# Designing a nanobody against hemerythrin

The target is hemerythrin from Magelona berkeleyi, possibly a single domain of it: MPSYKCPEPYVWDCSFRTFYQQIDEDHKGLFLATFTVAAFPFSKSALKNLNAVMIQHFVNEENIMKRAEYVGFPEHKKIHDEFLAKLAGFSCPVGQGDIDFAKQWLVDHVKNIDFKYKRQL

The starting binder is a nanobody of 118 residues: QVQLVQSGGGLVQAGGSLRLSCAASVRTYSLYAVGWYRQAPGKQRELVADITDLGDTDYADSGKGRFTISRDNAKNTVYLQMNRLKPEDTAVYYCHAVLAGETPQYAWGQGTQVTVSS

The predicted pose of the binder on its target:
Amino acid sequence: MPSYKCPEPYVWDCSFRTFYQQIDEDHKGLFLATFTVAAFPFSKSALKNLNAVMIQHFVNEENIMKRAEYVGFPEHKKIHDEFLAKLAGFSCPVGQGDIDFAKQWLVDHVKNIDFKYKRQL
Amino acid sequence: QVQLVQSGGGLVQAGGSLRLSCAASVRTYSLYAVGWYRQAPGKQRELVADITDLGDTDYADSGKGRFTISRDNAKNTVYLQMNRLKPEDTAVYYCHAVLAGETPQYAWGQGTQVTVSS
């Protein structure tokens, strides 16, 4: 799968737009939460928040996929579950490798995986 | 560009207290996460305390039990209450924030001198 360039500063921009309002607003929040862990790697509070918003976003997105009967939903959910397991393993201070992984994962997930459901939800 | 405006600080005797404040310069931006840092002459800037928008807090060992970080969402302001101050707390104190708004951004406050005399 292609790897996309992370924006600098690490902020959602229009290239990430799926054109589903709830999903796009969720994604803005994910970028903000990831940005915050990168700014405050010693903060248990920032990491807890990133986990919480990611879980909530995945629930929201998966419900949208289920209601639309999106054929790719089972494979998409597996990707979500695997990432949550990796994220749950982060601890403070969050290492630069883990920060870089989370940043790159989110960018690539939106553009490689989420974009597959465009016009199908 | 949105700025952070700090207030408080100054000269205080050992054992005294000060409260520092940090606010966004415009009301359309909220303080998503705020950390207080300090830098003494010749030393690296170090984290003292931080708070998230949900109110969760963390403290560095140097101020734990003496310093309290808090937020007032209605005033879009974060505070650092510093009690039982020691000469070792003498430094320039900076707030650093992730600002949420139309375009999220990092910002640093201008810094405020805290001087604790014996």

The site on the target is largely helical. Leu32, Ala33, Phe35, Thr36 and Ala39 form a mostly nonpolar patch, with Val11 and Phe40 on nearby loops. Ser43, Lys44, Ser45, Lys48 and Asn49 make a polar stretch.

Numbering is sequential along each chain and follows no antibody scheme. Every substitution is in the binder, and each step modifies the running best and is compared with it. All structures and outcomes here are computed, so real binding may differ.

## CDR3 and CDR1 at the nonpolar patch

Step 1. Binder Val98 rests on target Phe35 and Thr36, and binder Tyr106 on target Phe35 and Ala39. What happens when V98L + Y106W enlarges both?

Result: Predicted binding is greatly reduced, and the binder has no reliable placement. Crowding is plausible, although either substitution could be responsible.

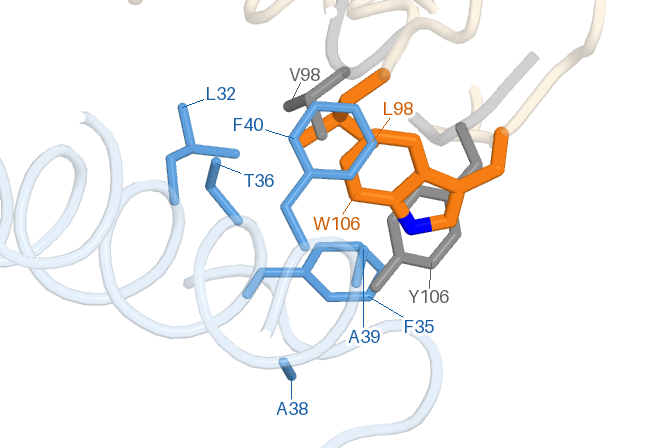
V98L + Y106W near target Phe35, Thr36 and Ala39, with old side chains gray, new ones orange and target residues blue. The close-ups each come from a single predicted structure, whose polar contacts are dashed; some don't hold up in repeat predictions, and the text doesn't count them.

Step 2. Binder Gln105 only grazes target Phe35, against which binder Val98 sits. How does V98L + Q105L fare?

Result: This design is expected to be a much weaker binder, again without a dependable pose. Both steps share Leu98, which may be too long for the space valine fills.

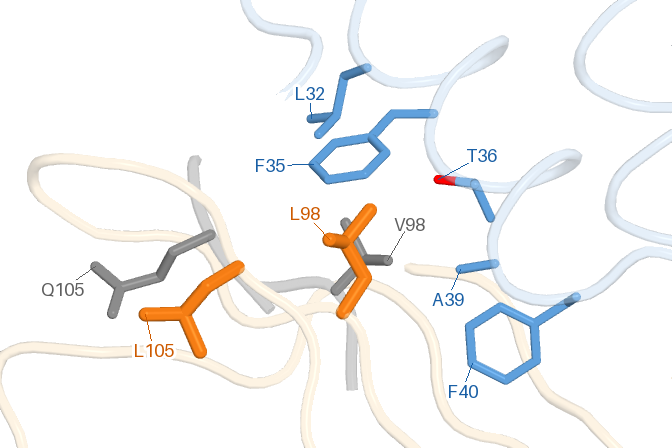
V98L + Q105L near target Phe35 and Thr36.

Step 3. Binder Tyr32 lies against target Leu32 and Thr36 and hydrogen bonds to target Asn49. What does Y32E do?

Result: The predicted effect is strongly negative, and the binding geometry becomes uncertain. Glutamate can accept hydrogen bonds, but it probably cannot replace a broad ring on a mostly nonpolar surface.

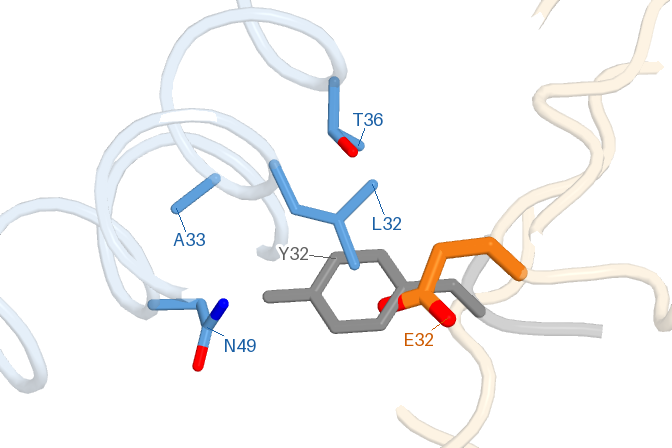
Y32E with target Leu32, Thr36 and Asn49.

Step 4. The backbone of binder Thr57 hydrogen bonds to target Ser45, while binder Val98 meets target Phe35 and Thr36. What follows from T57H + V98H?

Result: Predicted binding falls sharply, with no trustworthy pose to inspect. A larger, more polar residue at 98 may fit poorly, but T57H could also contribute.

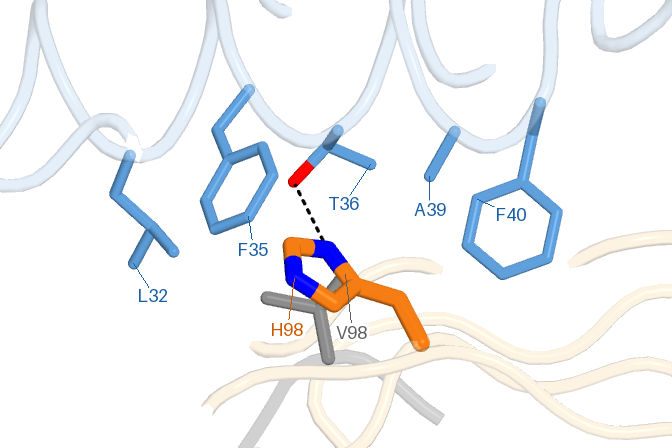
V98H beside target Phe35 and Thr36.

Step 5. Binder Gly35 brushes target Phe40, and binder Pro104 nestles against target Val11 and Leu32. What is the effect of G35P + P104S?

Result: Predicted binding is reduced, and the binder's position is unresolved. Proline may strain the strand at 35, or serine may offer too little nonpolar surface at 104.

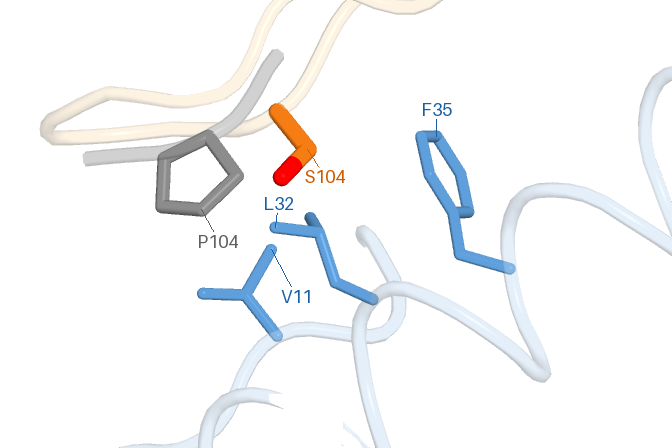
P104S near target Val11, Leu32 and Phe35.

Step 6. Binder Gln105 lies at the margin of target Phe35. What does Q105L do alone?

Result: Predicted binding is essentially unchanged, and the substitution is not kept. Leucine also just skims target Phe35. Elsewhere, binder Asp50 gains a hydrogen bond to target Ser45, and binder Leu54 and Asp56 settle against target Asn49 and Lys48, respectively, without evident benefit. This neutral outcome points to V98L as the likely cause of the loss in step 2.

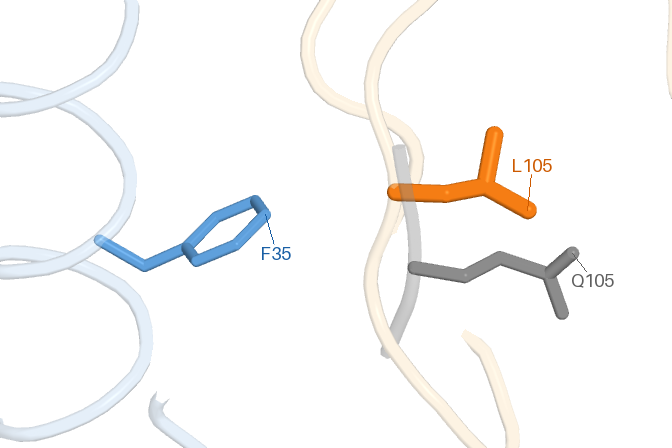
Q105L beside target Phe35.

Step 7. Binder Tyr106 covers target Phe35 and Ala39. How does the smaller side chain of Y106L compare?

Result: The design is expected to be a much stronger binder and becomes the running best. Leu106 keeps target Ala39 but gives up close contact with Phe35. Binder Tyr32 now reaches target Ala33, and the Asp50 and Asp56 contacts of step 6 reappear. Since those two brought no gain there, a likelier explanation is that a compact nonpolar residue lets the whole binder seat better.

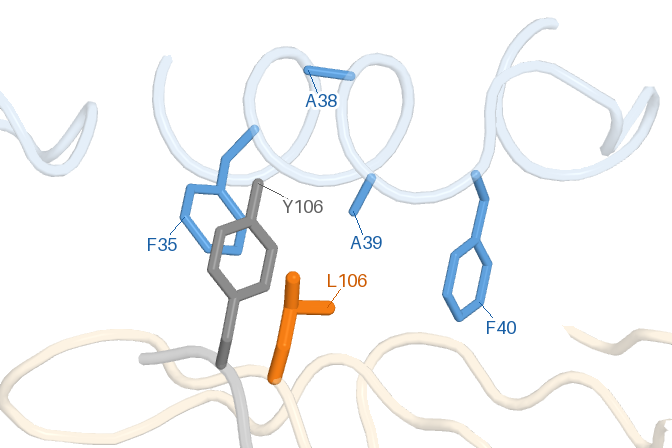
Y106L with target Phe35, Ala38, Ala39 and Phe40.

Step 8. Binder Tyr32 now spans target Leu32, Ala33 and Thr36, still hydrogen bonding to target Asn49. What happens with Y32M?

Result: A large drop in binding is predicted, and no pose is convincing. Neither nonpolar methionine nor charged glutamate stands in for tyrosine, which suggests that the site benefits from a flat ring with a polar tip.

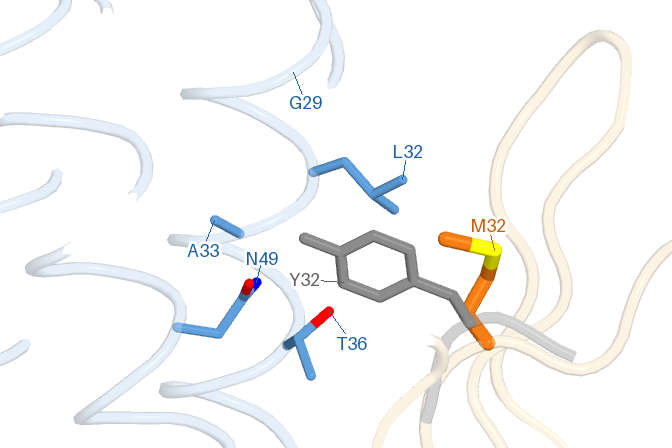
Y32M with target Leu32, Ala33, Thr36 and Asn49.

Step 9. Binder Val34 has only glancing contact with target Phe40. Does V34A matter?

Result: The predicted effect is negative. Ala34 is just as peripheral, but the neighboring binder Ala33 loses its contact with target Phe40. Valine probably supports the shape of CDR1 from within the nanobody.

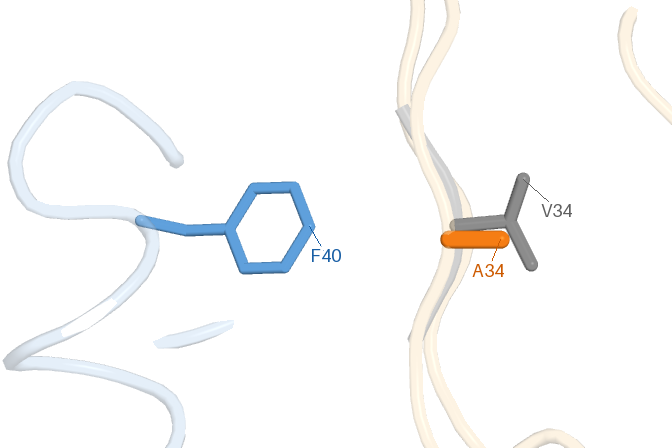
V34A near target Phe40.

## CDR2 and the loops around it

Step 10. Binder Leu54 leans on target Asn49, and binder Pro104 on target Val11, Leu32 and Phe35. What comes of L54Q + P104L?

Result: Predicted binding is greatly reduced. Leu104 keeps all three partners, whereas Gln54 hardly reaches target Asn49. Binder Asp58 gains a hydrogen bond to the backbone of target Lys44, but binder Tyr32 leaves target Ala33 and binder Asp56 stops packing against target Lys48. The binder may have shifted, though neither substitution can be singled out.

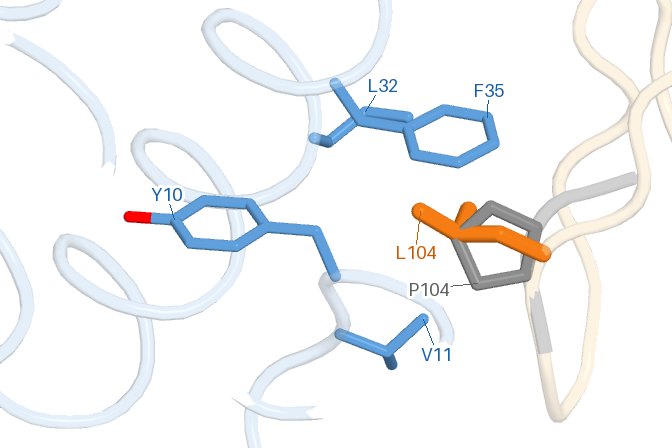
P104L among target Tyr10, Val11, Leu32 and Phe35.

Step 11. Binder Asp56 lies against target Lys48 and forms a salt bridge with it, while binder Leu106 touches target Ala39. How does D56T + L106R fare?

Result: This variant is expected to be a weaker binder. Thr56 contacts target Ser45 and Lys48 but cannot form the salt bridge. Arg106 still meets target Ala39, bringing a charge to a nonpolar spot. Either change could account for the decline.

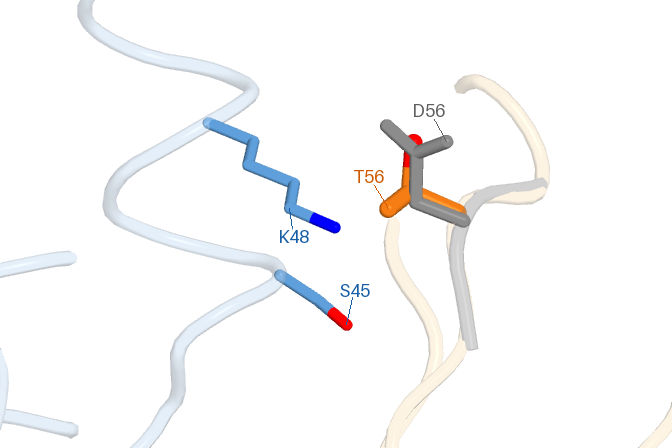
D56T with target Ser45 and Lys48.

Step 12. Binder Ala33 touches target Phe40, and binder Leu54 touches target Asn49. What does A33M + L54G do?

Result: Predicted binding is improved, and both substitutions join the running best. Met33 extends across target Thr36, Phe40 and Ala46, while Gly54 has no lasting contact. The flexible, nonpolar methionine plausibly fills space that alanine leaves empty, although glycine may also help by easing the CDR2 turn.

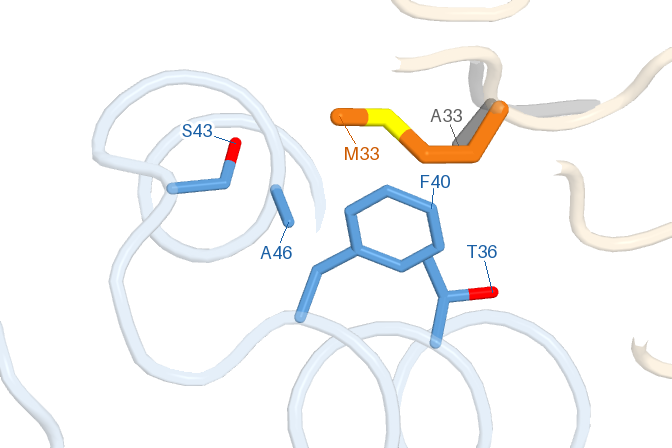
A33M with target Thr36, Phe40, Ser43 and Ala46.

Step 13. Binder Gly35 sits at the edge of target Phe40, and binder Asp50 hydrogen bonds to target Ser43 and Ser45. What is the outcome of G35S + D50V?

Result: The predicted effect is strongly negative. Ser35 merely brushes target Phe40 and Phe42, and Val50 does the same with target Phe42 and Ser43. Binder Leu47 gains target Phe42 and binder Asp58 bonds to target Ser45, but binder Tyr32 loses target Ala33 and binder Asp56 no longer packs against target Lys48. Removing the carboxylate that holds the serines is a likely cost, though G35S may add to it.

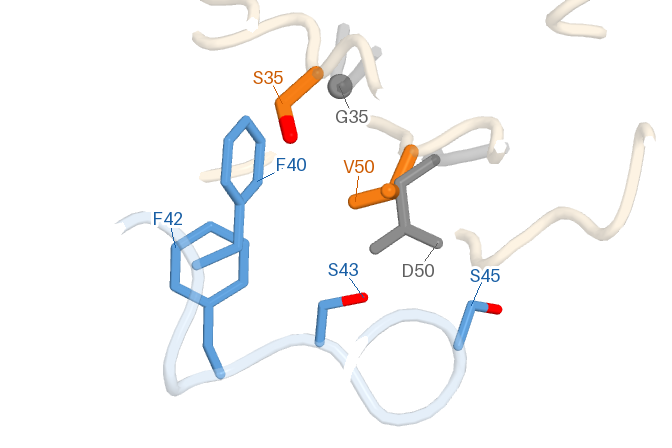
G35S + D50V near target Phe40, Phe42, Ser43 and Ser45.

Step 14. Binder Val34 and Thr57 are only lightly in touch with target Phe40 and Ser45, respectively. What follows from V34W + T57Q?

Result: A much weaker binder is expected, although both new residues remain marginal. Binder Leu47 picks up target Phe42 and Ser43, and binder Leu106 picks up target Phe35, while binder Asp56 loses its packing against target Lys48. These contacts do not explain so large a loss. Tryptophan may disturb the nanobody's core, which together with V34A would suggest that size matters at 34.

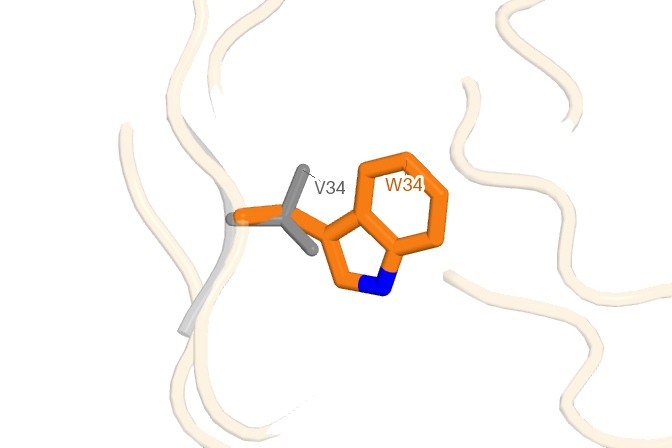
V34W, with no target residue near enough to be drawn.

## Around target Phe40, Leu32 and Phe35

Step 15. Binder Thr57 skims target Ser45, and binder His96 presses against target Phe40. What does T57N + H96V do?

Result: Predicted binding stays about level, so the running best stands. Asn57 remains peripheral, and Val96 keeps the contact with target Phe40. Binder Tyr37 also meets that ring and binder Leu47 meets target Phe42 and Ser43, while binder Pro104 loses target Phe35. Histidine seems replaceable at 96, at least in this pairing.

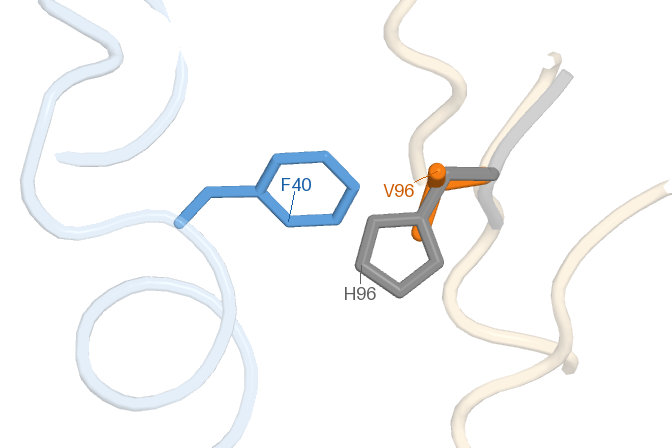
H96V beside target Phe40.

Step 16. Binder Asp53 has no persistent target contact, and binder Pro104 lies on target Val11, Leu32 and Phe35. How does D53E + P104T compare?

Result: The predicted effect is positive, and both substitutions are carried forward. Glu53 still has no stable partner. Thr104 lets go of target Val11 but keeps Leu32 and Phe35. Binder Ala100 gains target Leu32 and binder Leu106 gains target Phe35, though binder Asp56 packs less against target Lys48. Threonine's small, branched shape may let CDR3 settle in a way that serine and leucine do not, but none of these is tested alone.

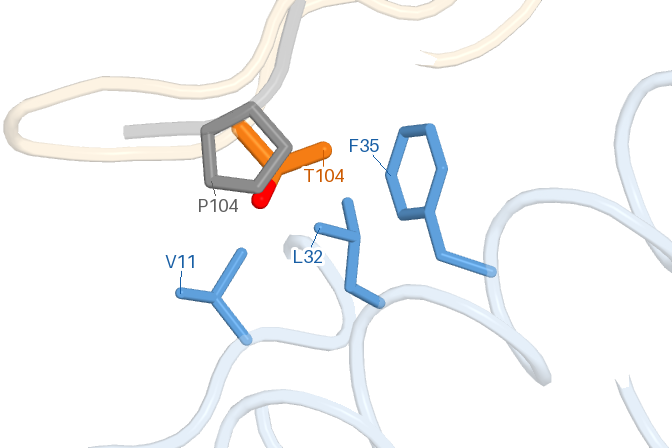
P104T with target Val11, Leu32 and Phe35.

Step 17. Binder Met33 bridges target Thr36, Phe40 and Ala46, and binder Thr104 contacts target Leu32 and Phe35. What happens when M33A + T104P restores the starting residues?

Result: Predicted binding is greatly reduced. Ala33 retains only target Phe40, and Pro104 trades target Phe35 for Val11. Binder Val98 loses target Phe40, and binder Ala100 loses target Leu32. New contacts from binder Asp50 to target Ser43 and from binder Asp56 to target Ser45, including a backbone hydrogen bond, do not compensate. Met33 and Thr104 appear valuable as a pair, with their separate shares unknown.

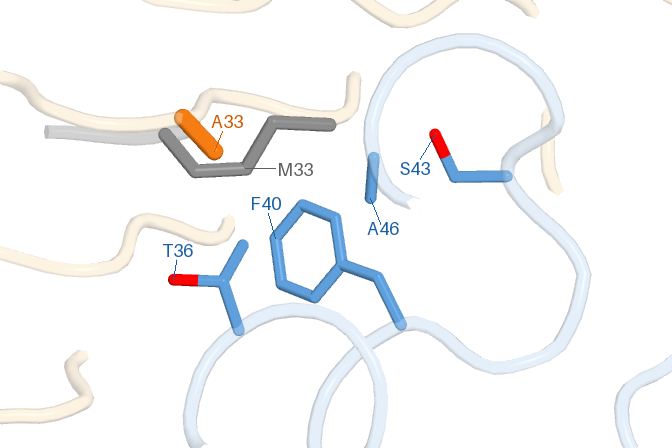
M33A with target Thr36, Phe40, Ser43 and Ala46.

Step 18. Binder Tyr32 covers target Leu32, Ala33 and Thr36 and bonds to target Asn49, while binder Gln105 grazes target Phe35. What is the effect of Y32T + Q105E?

Result: The design is expected to be a weaker binder. Thr32 only just reaches target Leu32, and Glu105 stays at the fringe. Binder Asp56 loses its salt bridge to target Lys48, and binder Thr104 loses target Leu32. The missing ring is the likelier cause, given the other substitutions at 32, but the added charge cannot be excluded.

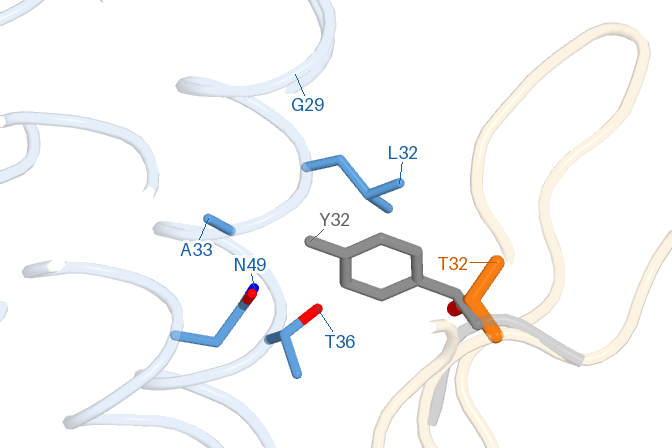
Y32T with target Leu32, Ala33, Thr36 and Asn49.

## The whole interface

The best design comes from step 16 and carries A33M + D53E + L54G + P104T + Y106L. Its modelled interface is confident, and it is expected to be a much stronger binder than the starting nanobody.

Its sequence is: QVQLVQSGGGLVQAGGSLRLSCAASVRTYSLYMVGWYRQAPGKQRELVADITEGGDTDYADSGKGRFTISRDNAKNTVYLQMNRLKPEDTAVYYCHAVLAGETTQLAWGQGTQVTVSS

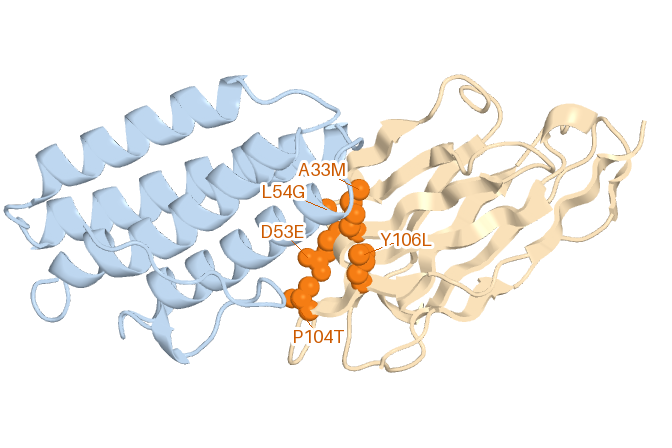
The final complex, with the target pale blue, the binder pale orange and side chains that differ from the start as orange spheres.

The predictions favor closely fitted side chains over the target's nonpolar patch. Binder position 32 prefers tyrosine, which covers target Leu32, Ala33 and Thr36 and bonds to Asn49. A long, flexible methionine at binder 33 reaches target Thr36, Phe40 and Ala46. In CDR3, compact residues do best: Val98 against target Phe35, Thr36 and Phe40, Ala100 and Thr104 at target Leu32, and Leu106 over target Phe35 and Ala39. Either histidine or valine at binder 96 appears to serve target Phe40.

Along the polar stretch, the favored designs keep binder Asp50 for target Ser43 and Ser45, binder Thr52 against target Ser45, and binder Asp56 opposite target Lys48.

The predictions argue against replacing binder Tyr32, enlarging Val98 or resizing Val34. With less certainty, since the evidence comes from paired substitutions, they also disfavor removing either of those aspartates, replacing Gly35, or putting a bulky or charged residue at 106.